Target, the PPC domain-containing DNA-binding protein from Tissierellia: MDYRRFGKTLVCRIDRGEEVIACLEEIAKKENITMADIRGIGATNDVRLGAFSLEDMTFKEHHFTFSAEILSLLGSITTKDGEFYPHLHISVCNEQGECFGGHVKEVYISVTCELFITEHDGKVDRKMDPVTGINIFDFDI

Starting antibody Fv, numbered sequentially along each chain: VH: EVKLEESGGGLVQPGGSMKLSCVASGFTGSRAYMNWVRQSPEKGLEWVAEISSFDFFEVTYYAESVKGRFTISSDKSKRSVYLQMNNLRAEDTGIYFCSLTGSKLYYWGQGTLVTVSS VL: QAVVTQESALTTSPGETVTLTCRSSTGTWATNYRENWVQEKPDHLFTGLIGGTSKRTPGVPARFSGSLIGDKAALTITGAQTDDEAIYFCALDDDQFRVFGGGTKLTVL

Predicted structure:
Amino acid sequence: MDYRRFGKTLVCRIDRGEEVIACLEEIAKKENITMADIRGIGATNDVRLGAFSLEDMTFKEHHFTFSAEILSLLGSITTKDGEFYPHLHISVCNEQGECFGGHVKEVYISVTCELFITEHDGKVDRKMDPVTGINIFDFDI
Amino acid sequence: EVKLEESGGGLVQPGGSMKLSCVASGFTGSRAYMNWVRQSPEKGLEWVAEISSFDFFEVTYYAESVKGRFTISSDKSKRSVYLQMNNLRAEDTGIYFCSLTGSKLYYWGQGTLVTVSS
Amino acid sequence: QAVVTQESALTTSPGETVTLTCRSSTGTWATNYRENWVQEKPDHLFTGLIGGTSKRTPGVPARFSGSLIGDKAALTITGAQTDDEAIYFCALDDDQFRVFGGGTKLTVL
Repeated sequence: MDYRRFGKTLVCRIDRGEEVIACLEEIAKKENITMADIRGIGATNDVRLGAFSLEDMTFKEHHFTFSAEILSLLGSITTKDGEFYPHLHISVCNEQGECFGGHVKEVYISVTCELFITEHDGKVDRKMDPVTGINIFDFDI
Repeated sequence: EVKLEESGGGLVQPGGSMKLSCVASGFTGSRAYMNWVRQSPEKGLEWVAEISSFDFFEVTYYAESVKGRFTISSDKSKRSVYLQMNNLRAEDTGIYFCSLTGSKLYYWGQGTLVTVSS
Repeated sequence: QAVVTQESALTTSPGETVTLTCRSSTGTWATNYRENWVQEKPDHLFTGLIGGTSKRTPGVPARFSGSLIGDKAALTITGAQTDDEAIYFCALDDDQFRVFGGGTKLTVL
């Protein structure tokens, strides 16, 4: 991967075979990013995504290995107990035009990924929602 | 260099319980898939359970043969993965290996022997 | 459901190139499986070789390479050595589960 800073925004190219969240962690460590929003597009052929089920309080994961366009890759970098905390959602489209999406566990790039990371002043941490166990924004420090 | 070290195996009677541990050292990624795999003469290599430790929450999967009896868990601060095995059967006898996949890199431990016998 | 099939045994000689194959009963391979090839040496010494179709784990010699050939996953050893004598297992993801082949015993004479 390679990137350049333009004001508060990093413009990043994630390369074939690289995993998006691993790349974000590397960038956040090098640039000391603790709060940012993320926008991106690209192509993947190996994604793990899903949705949390309120019916049984479990995450329903899918593993897709078909060639897909990344129509949107959106999310944030924050912290939990001072540690790097990424949260991303994705929309993908297969060669037949069927769309799938959800919360990202893992995304490998098949061609390229264009990613914009906009840094914000301040800090937002995470706390556990007692109802679901999901880590939500904590504005209290 | 990534190294995986299993422990906790031994002899146990049918219906008993045992907890296996795996310590991962040298792995620096924040995202990994950790697995337990067992080897027996009758079944060869058999996948047992997987845990994926992500910042959002943990996801666990189990082979049908162990579902409801075995529980995989992790302790991120100790870089450890555990396999709690309950209601053990003779068919659970084998060498249990911990394996780690991170960014498609593939690592295995040395194994720990579990013998379920009266 | 899926059954993963490998050659039961292969023989090669030092310096030769040998290819081990692996196929699924479902007939499809993703190009980016997380774990693909593992080597077993005596006393149950396992070493992960290839993750995803072709990604060599650090410390694995460059003579080991992974690929897809038609509907099969393949492990190629270019310039086999006597200490490559081992059992080689492949695996695939089948939905949310992992399925191992029966292993190929490679003899180097």

Every structure and effect described here comes from computational prediction, and none has been measured.

Q: What does VH S53→D + VH K104→R do to the starting design?

A: The mutant ranks worse and is dropped. VH S53 has no steady target contact, while VH K104, in CDR-H3, forms a salt bridge with target D46 and rests on target Y108. Arginine keeps the charge, but the mutant has no reliable pose, so the contacts cannot explain the loss.

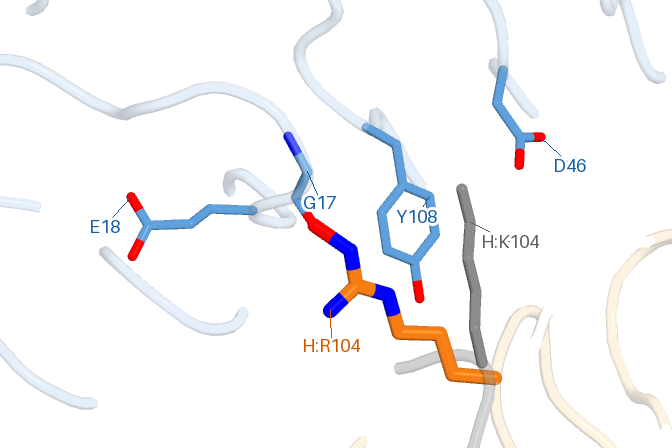
VH K104→R near target D46 and Y108, with the old side chain gray, the new one orange and target residues blue. In every panel, a dashed line is a polar contact in that particular model; a bond that most other predictions lack is treated as absent in the text.

Q: How does VH F56→G + VL Q96→N fare?

A: It ranks better and becomes the working design. Glycine gives up the contacts of VH F56 with target H87, H103, I134 and N135, and VL N96 only grazes target H63. The pose shifts, however, and VH F54 settles against target L49, G50 and F59. A smaller, more flexible residue may let CDR-H2 seat this other ring, though neither substitution is tested alone.

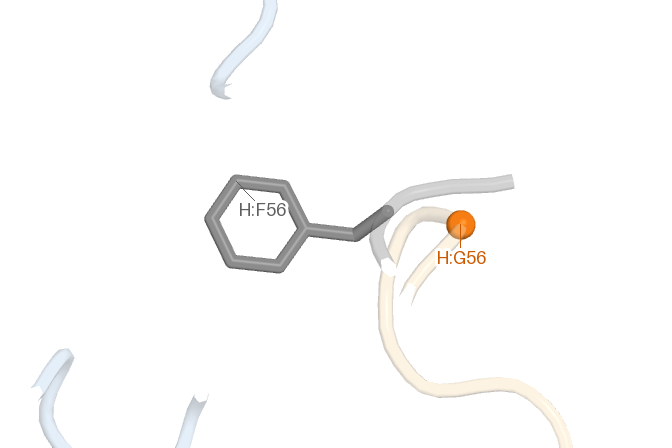
VH F56→G, with the old binder laid onto the new pose and no target residue near enough to draw.

Q: What comes of VH R31→Q + VL Y33→Q?

A: The ranking is about level, so the working design stays. VH 31 trades a salt bridge with target E19 and packing on I21 for contact with target K105. VL 33 leaves target T65 for D46 and Y108, making a backbone hydrogen bond to D46. The gains may offset the losses, or these contacts may matter little.

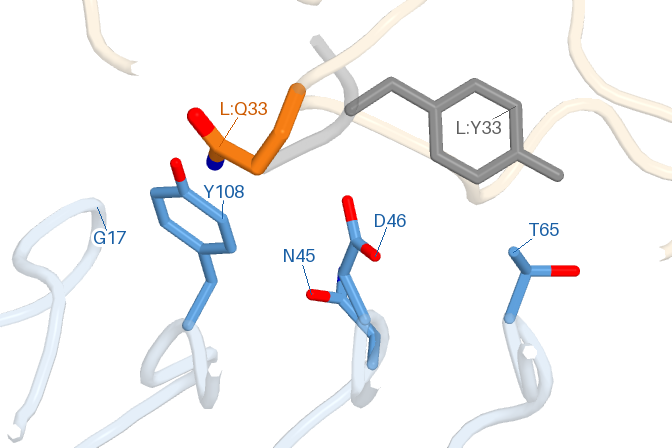
VL Y33→Q, with target N45, D46, T65 and Y108.

Q: And VH F54→W + VL N32→L?

A: This is a far poorer predicted binder. VH F54 nestles among target L49, G50, F59, E61, H103, V104 and K105. Tryptophan keeps all but V104, yet the pose shifts and VH D55 loses its hydrogen bond to target Y85. The larger ring may fit badly, although VL 32 also loses its contact with target Y108.

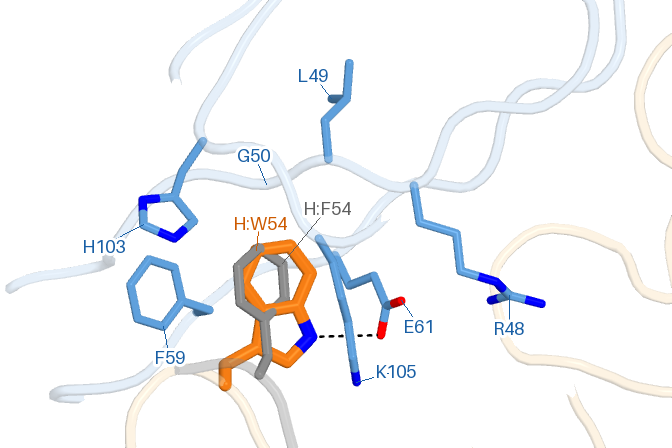
VH F54→W, with target L49, G50, F59 and H103.

Q: Where does VH Y33→N + VH F54→L rank?

A: Far worse than the working design. VH Y33, in CDR-H1, lies against target R48, K105 and E106 and hydrogen-bonds to E106, whereas asparagine merely brushes K105. In the shifted pose, VH L54 reaches only target F59, H103 and K105. Both smaller side chains probably leave uncovered some surface that the rings buried.

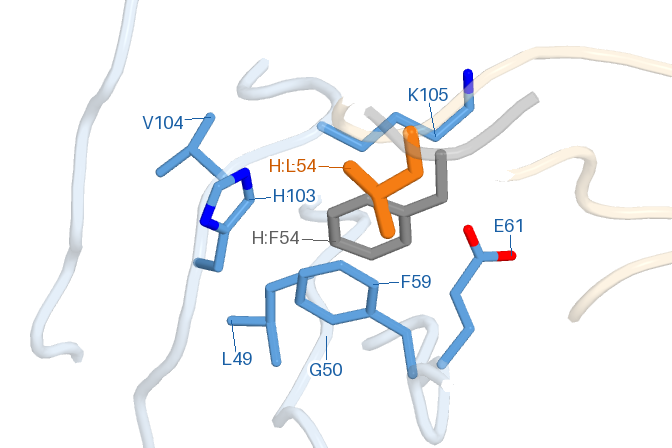
VH F54→L, with target L49, G50, F59 and V104.

Q: What happens with VH Y33→I + VH S52→K?

A: The mutant ranks far worse. No dependable pose emerges, so any reason is tentative. Isoleucine lacks the ring and hydroxyl of VH Y33, and lysine replaces a small hydrogen-bond partner of target K105 with a long side chain that could repel it.

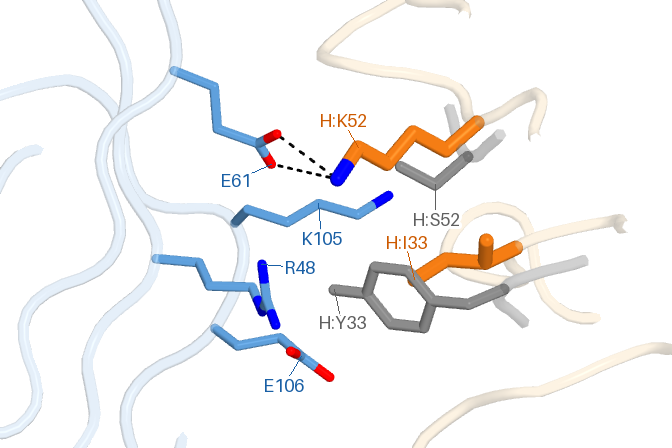
VH S52→K + VH Y33→I, with target R48, E61, K105 and E106.

Q: How does VH S52→N + VH F57→H compare?

A: It is a much poorer predicted binder. VH N52 preserves the hydrogen bond to target K105. VH H57 keeps most of the phenylalanine's neighbors, target F52, F59, G133 and I134, and adds a hydrogen bond to the target T132 backbone. So much survives that the contacts hardly explain the drop, though a polar ring may suit this hydrophobic patch poorly.

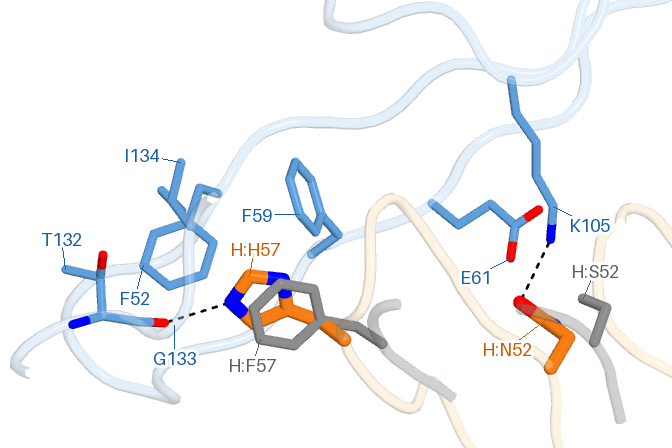
VH F57→H + VH S52→N, with target F52, F59, K105, T132 and I134.

Q: What is the effect of VH R31→K + VL D93→S?

A: The pair ranks far worse. VH K31 stays positive but loses the salt bridge to target E19 and scarcely reaches I21. In CDR-L3, serine removes the salt bridge from VL D93 to target R48 and most contact with H63. Since the VH Q31 mutant holds level without the E19 bridge, the aspartate may be the greater loss.

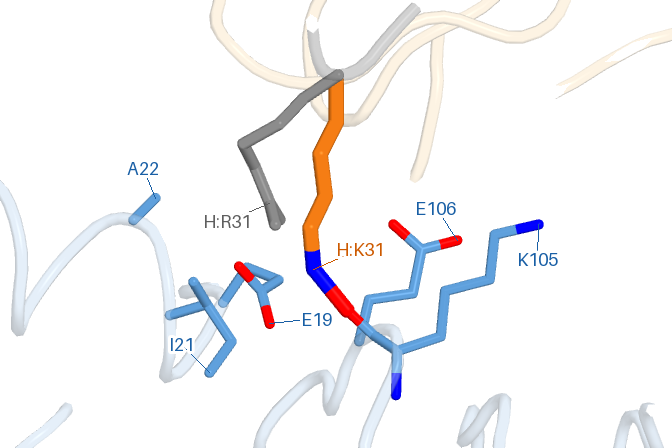
VH R31→K, with target E19, I21 and K105.

Q: What about VH Y33→H + VH F54→Y?

A: This mutant also ranks far worse. Both positions remain aromatic, but the prediction finds no trustworthy pose, leaving no new contacts to read. Simply having rings at both sites is apparently not enough.

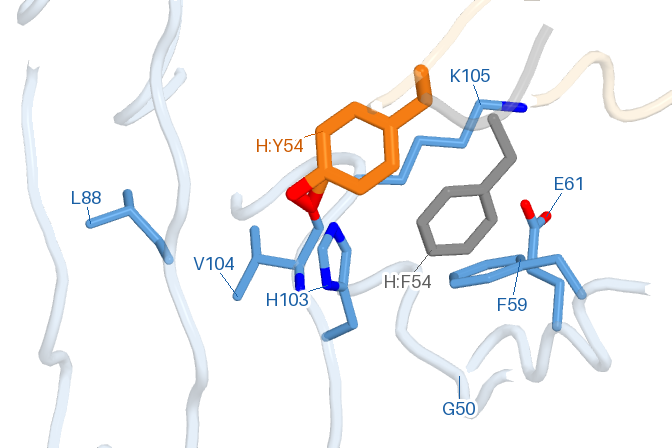
VH F54→Y, with target G50, F59, E61 and H103.

Q: How does VH Y33→S + VL Y33→W turn out?

A: It is a poorer predicted binder. Serine retains a hydroxyl but is presumably too short to reach target R48, K105 and E106, and all those contacts vanish. The VL tryptophan, despite its size, loses the tyrosine's contact with target T65 and finds no steady replacement.

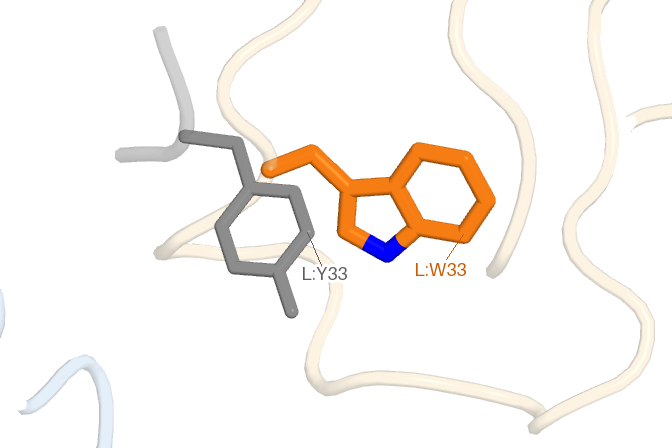
VL Y33→W, with the old binder laid onto the new pose and no target residue in drawing range.

Q: What follows from VH F54→S + VH D55→S?

A: The design ranks far worse. VH S54 holds none of the phenylalanine's contacts. VH D55 had leaned on target F59 and hydrogen-bonded to Y85, while serine only skims target Y85 and N135. Stripping so much packing from CDR-H2 is the likely cost.

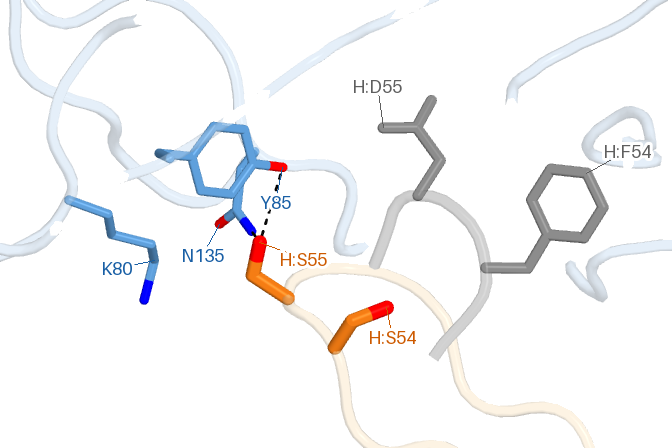
VH F54→S + VH D55→S, with the old binder laid onto the new pose, near target K80, Y85 and N135.

Q: How does VH V59→D + VL A30→S do?

A: It ranks worse. VH V59 sits against target E61, so aspartate puts two negative charges together, even as it gains a salt bridge with target K105. The pose shifts, and VH Y33 and VH S52 both lose K105, suggesting that the new bridge comes at their expense. VL 30 also leaves target N45 and just grazes F64.

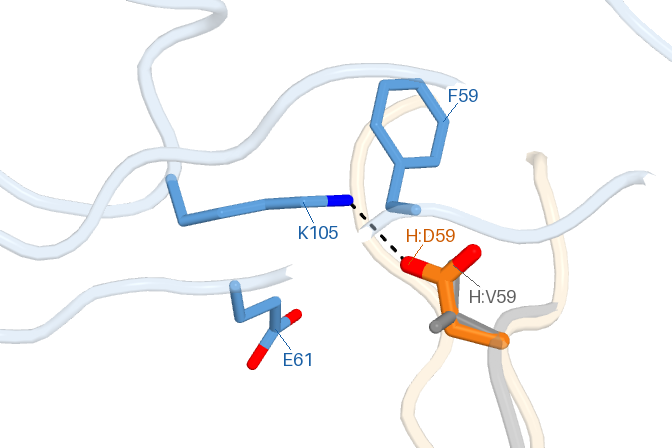
VH V59→D, with the old binder laid onto the new pose, beside target F59, E61 and K105.

Q: What does VH R31→E + VH F57→L bring?

A: A far poorer predicted binder. With its charge reversed, VH 31 abandons target E19 and I21 and pairs with target K105. VH L57 keeps target F52, F59 and G133 but loses T58 and I134. The pose moves and VH Y33 parts from target E106, so the new salt bridge apparently cannot repay the losses.

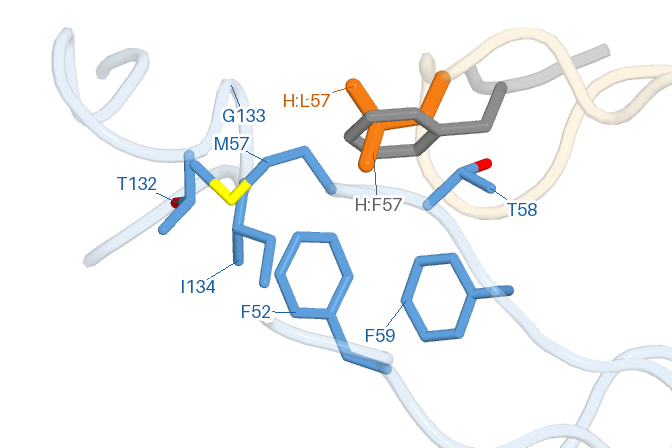
VH F57→L, with target F52, T58, F59, G133 and I134.

Q: What is the outcome of VH Y33→F + VL N32→I?

A: The mutant ranks worse. VH F33 still lies against target R48, K105 and E106, but without a hydroxyl it cannot hydrogen-bond to E106. That bond may well matter, although VL I32 shares the suspicion because it loses the asparagine's contact with target Y108.

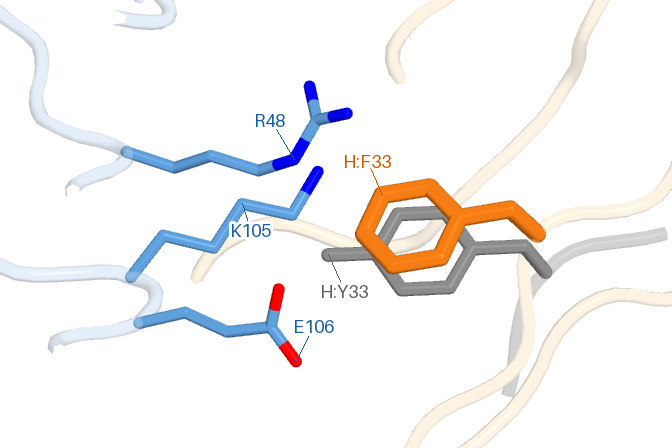
VH Y33→F, with target R48, K105 and E106.

Q: What happens with VL Y33→R + VL R34→L?

A: This is a better predicted binder, and it becomes the working design. VL R33 keeps the contact with target T65. VL R34 had held a positive charge close to target R48, and leucine removes it without making a steady contact of its own. VL N96 now hydrogen-bonds to target R48, and VL D93 to target H63. Relief of repulsion is a plausible cause, though the two substitutions are not tested separately.

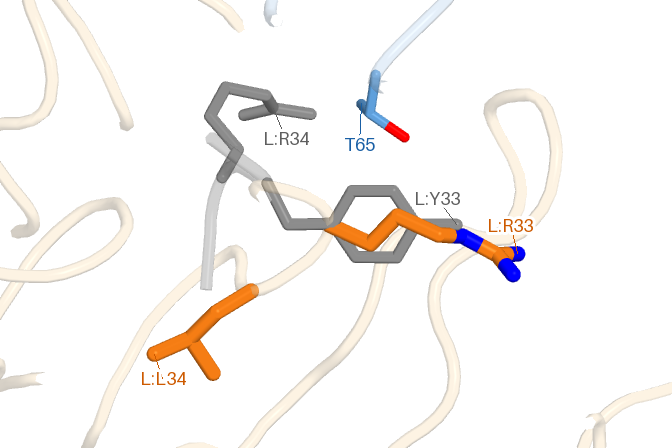
VL Y33→R + VL R34→L, with the old binder laid onto the new pose, near target T65.

Q: How does VH S52→Y + VL T31→S fare?

A: It ranks far worse. VL T31 only skirts target T65 and F66, whereas VH S52 hydrogen-bonds to target K105. With no credible pose the cause is uncertain, but every larger residue tried at VH 52 appears in a losing mutant, which suggests limited room.

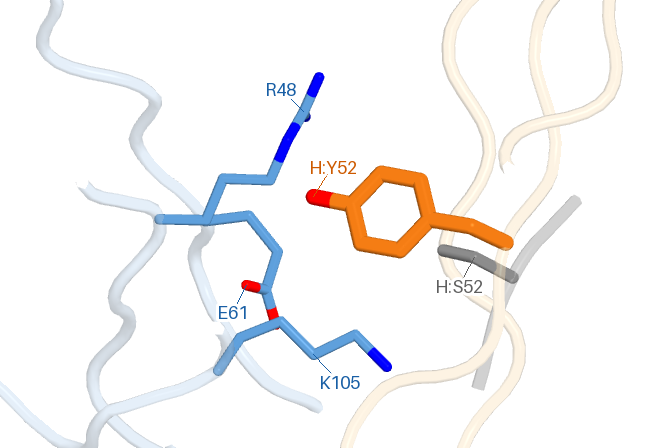
VH S52→Y, with target R48, E61 and K105.

Q: And VH R31→G + VH F54→Y?

A: The result is a far poorer predicted binder. Glycine forfeits the arginine's contacts with target E19, I21 and E106. VH Y54 keeps most of the phenylalanine's packing and hydrogen-bonds to the target L49 backbone, but loses V104, while VH E50 comes near the like-charged target E61. The hydroxyl may disturb a close fit, or the missing arginine may be responsible.

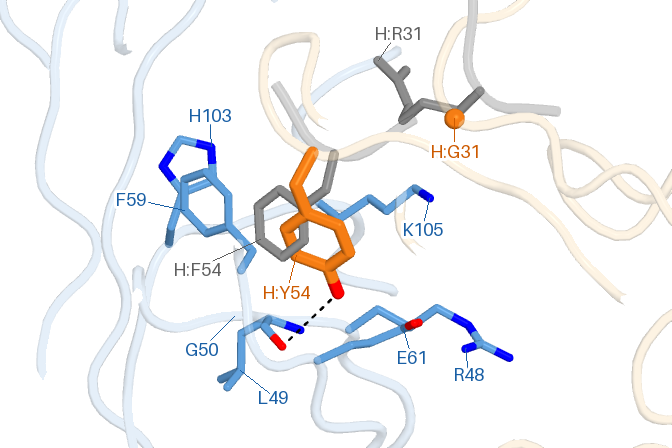
VH F54→Y + VH R31→G, with target L49, G50, F59, E61 and K105.

The best design carries VH F56→G + VL Y33→R + VL R34→L + VL Q96→N. It ranks far better than the start, with moderate confidence in its predicted interface.

Final sequence: VH: EVKLEESGGGLVQPGGSMKLSCVASGFTGSRAYMNWVRQSPEKGLEWVAEISSFDGFEVTYYAESVKGRFTISSDKSKRSVYLQMNNLRAEDTGIYFCSLTGSKLYYWGQGTLVTVSS VL: QAVVTQESALTTSPGETVTLTCRSSTGTWATNRLENWVQEKPDHLFTGLIGGTSKRTPGVPARFSGSLIGDKAALTITGAQTDDEAIYFCALDDDNFRVFGGGTKLTVL

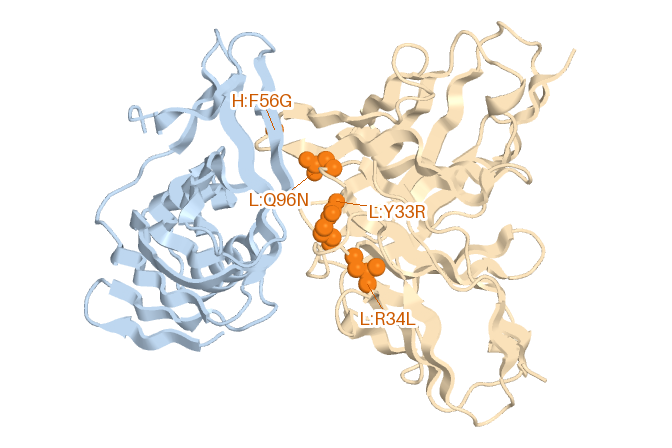
The final complex, with the target pale blue, the binder pale orange and side chains that differ from the start as orange spheres.

Because substitutions come in pairs, what this target wants at any single position is an inference. The predictions favor phenylalanine at VH 54, against the target strands around L49, G50, F59 and H103, and at VH 57, on the hydrophobic patch of target F52, F59 and I134. Between them, they favor aspartate at VH 55 for target Y85 and glycine at VH 56. Tyrosine at VH 33 offers both a ring for target R48 and K105 and a hydroxyl for E106, while a small serine at VH 52 suits target K105.

Around this core, the favored design keeps VH R31 by target E19, though glutamine may be tolerated, and VH K104 by target D46. Near target R48 and H63, it uses the acidic VL D93, the polar VL N96 and an uncharged VL 34. The predictions argue against replacing the three central VH aromatics even with close relatives, enlarging VH 52, or placing like charges beside target R48 or E61. A new hydrogen bond or salt bridge is not expected to strengthen binding when it costs established packing.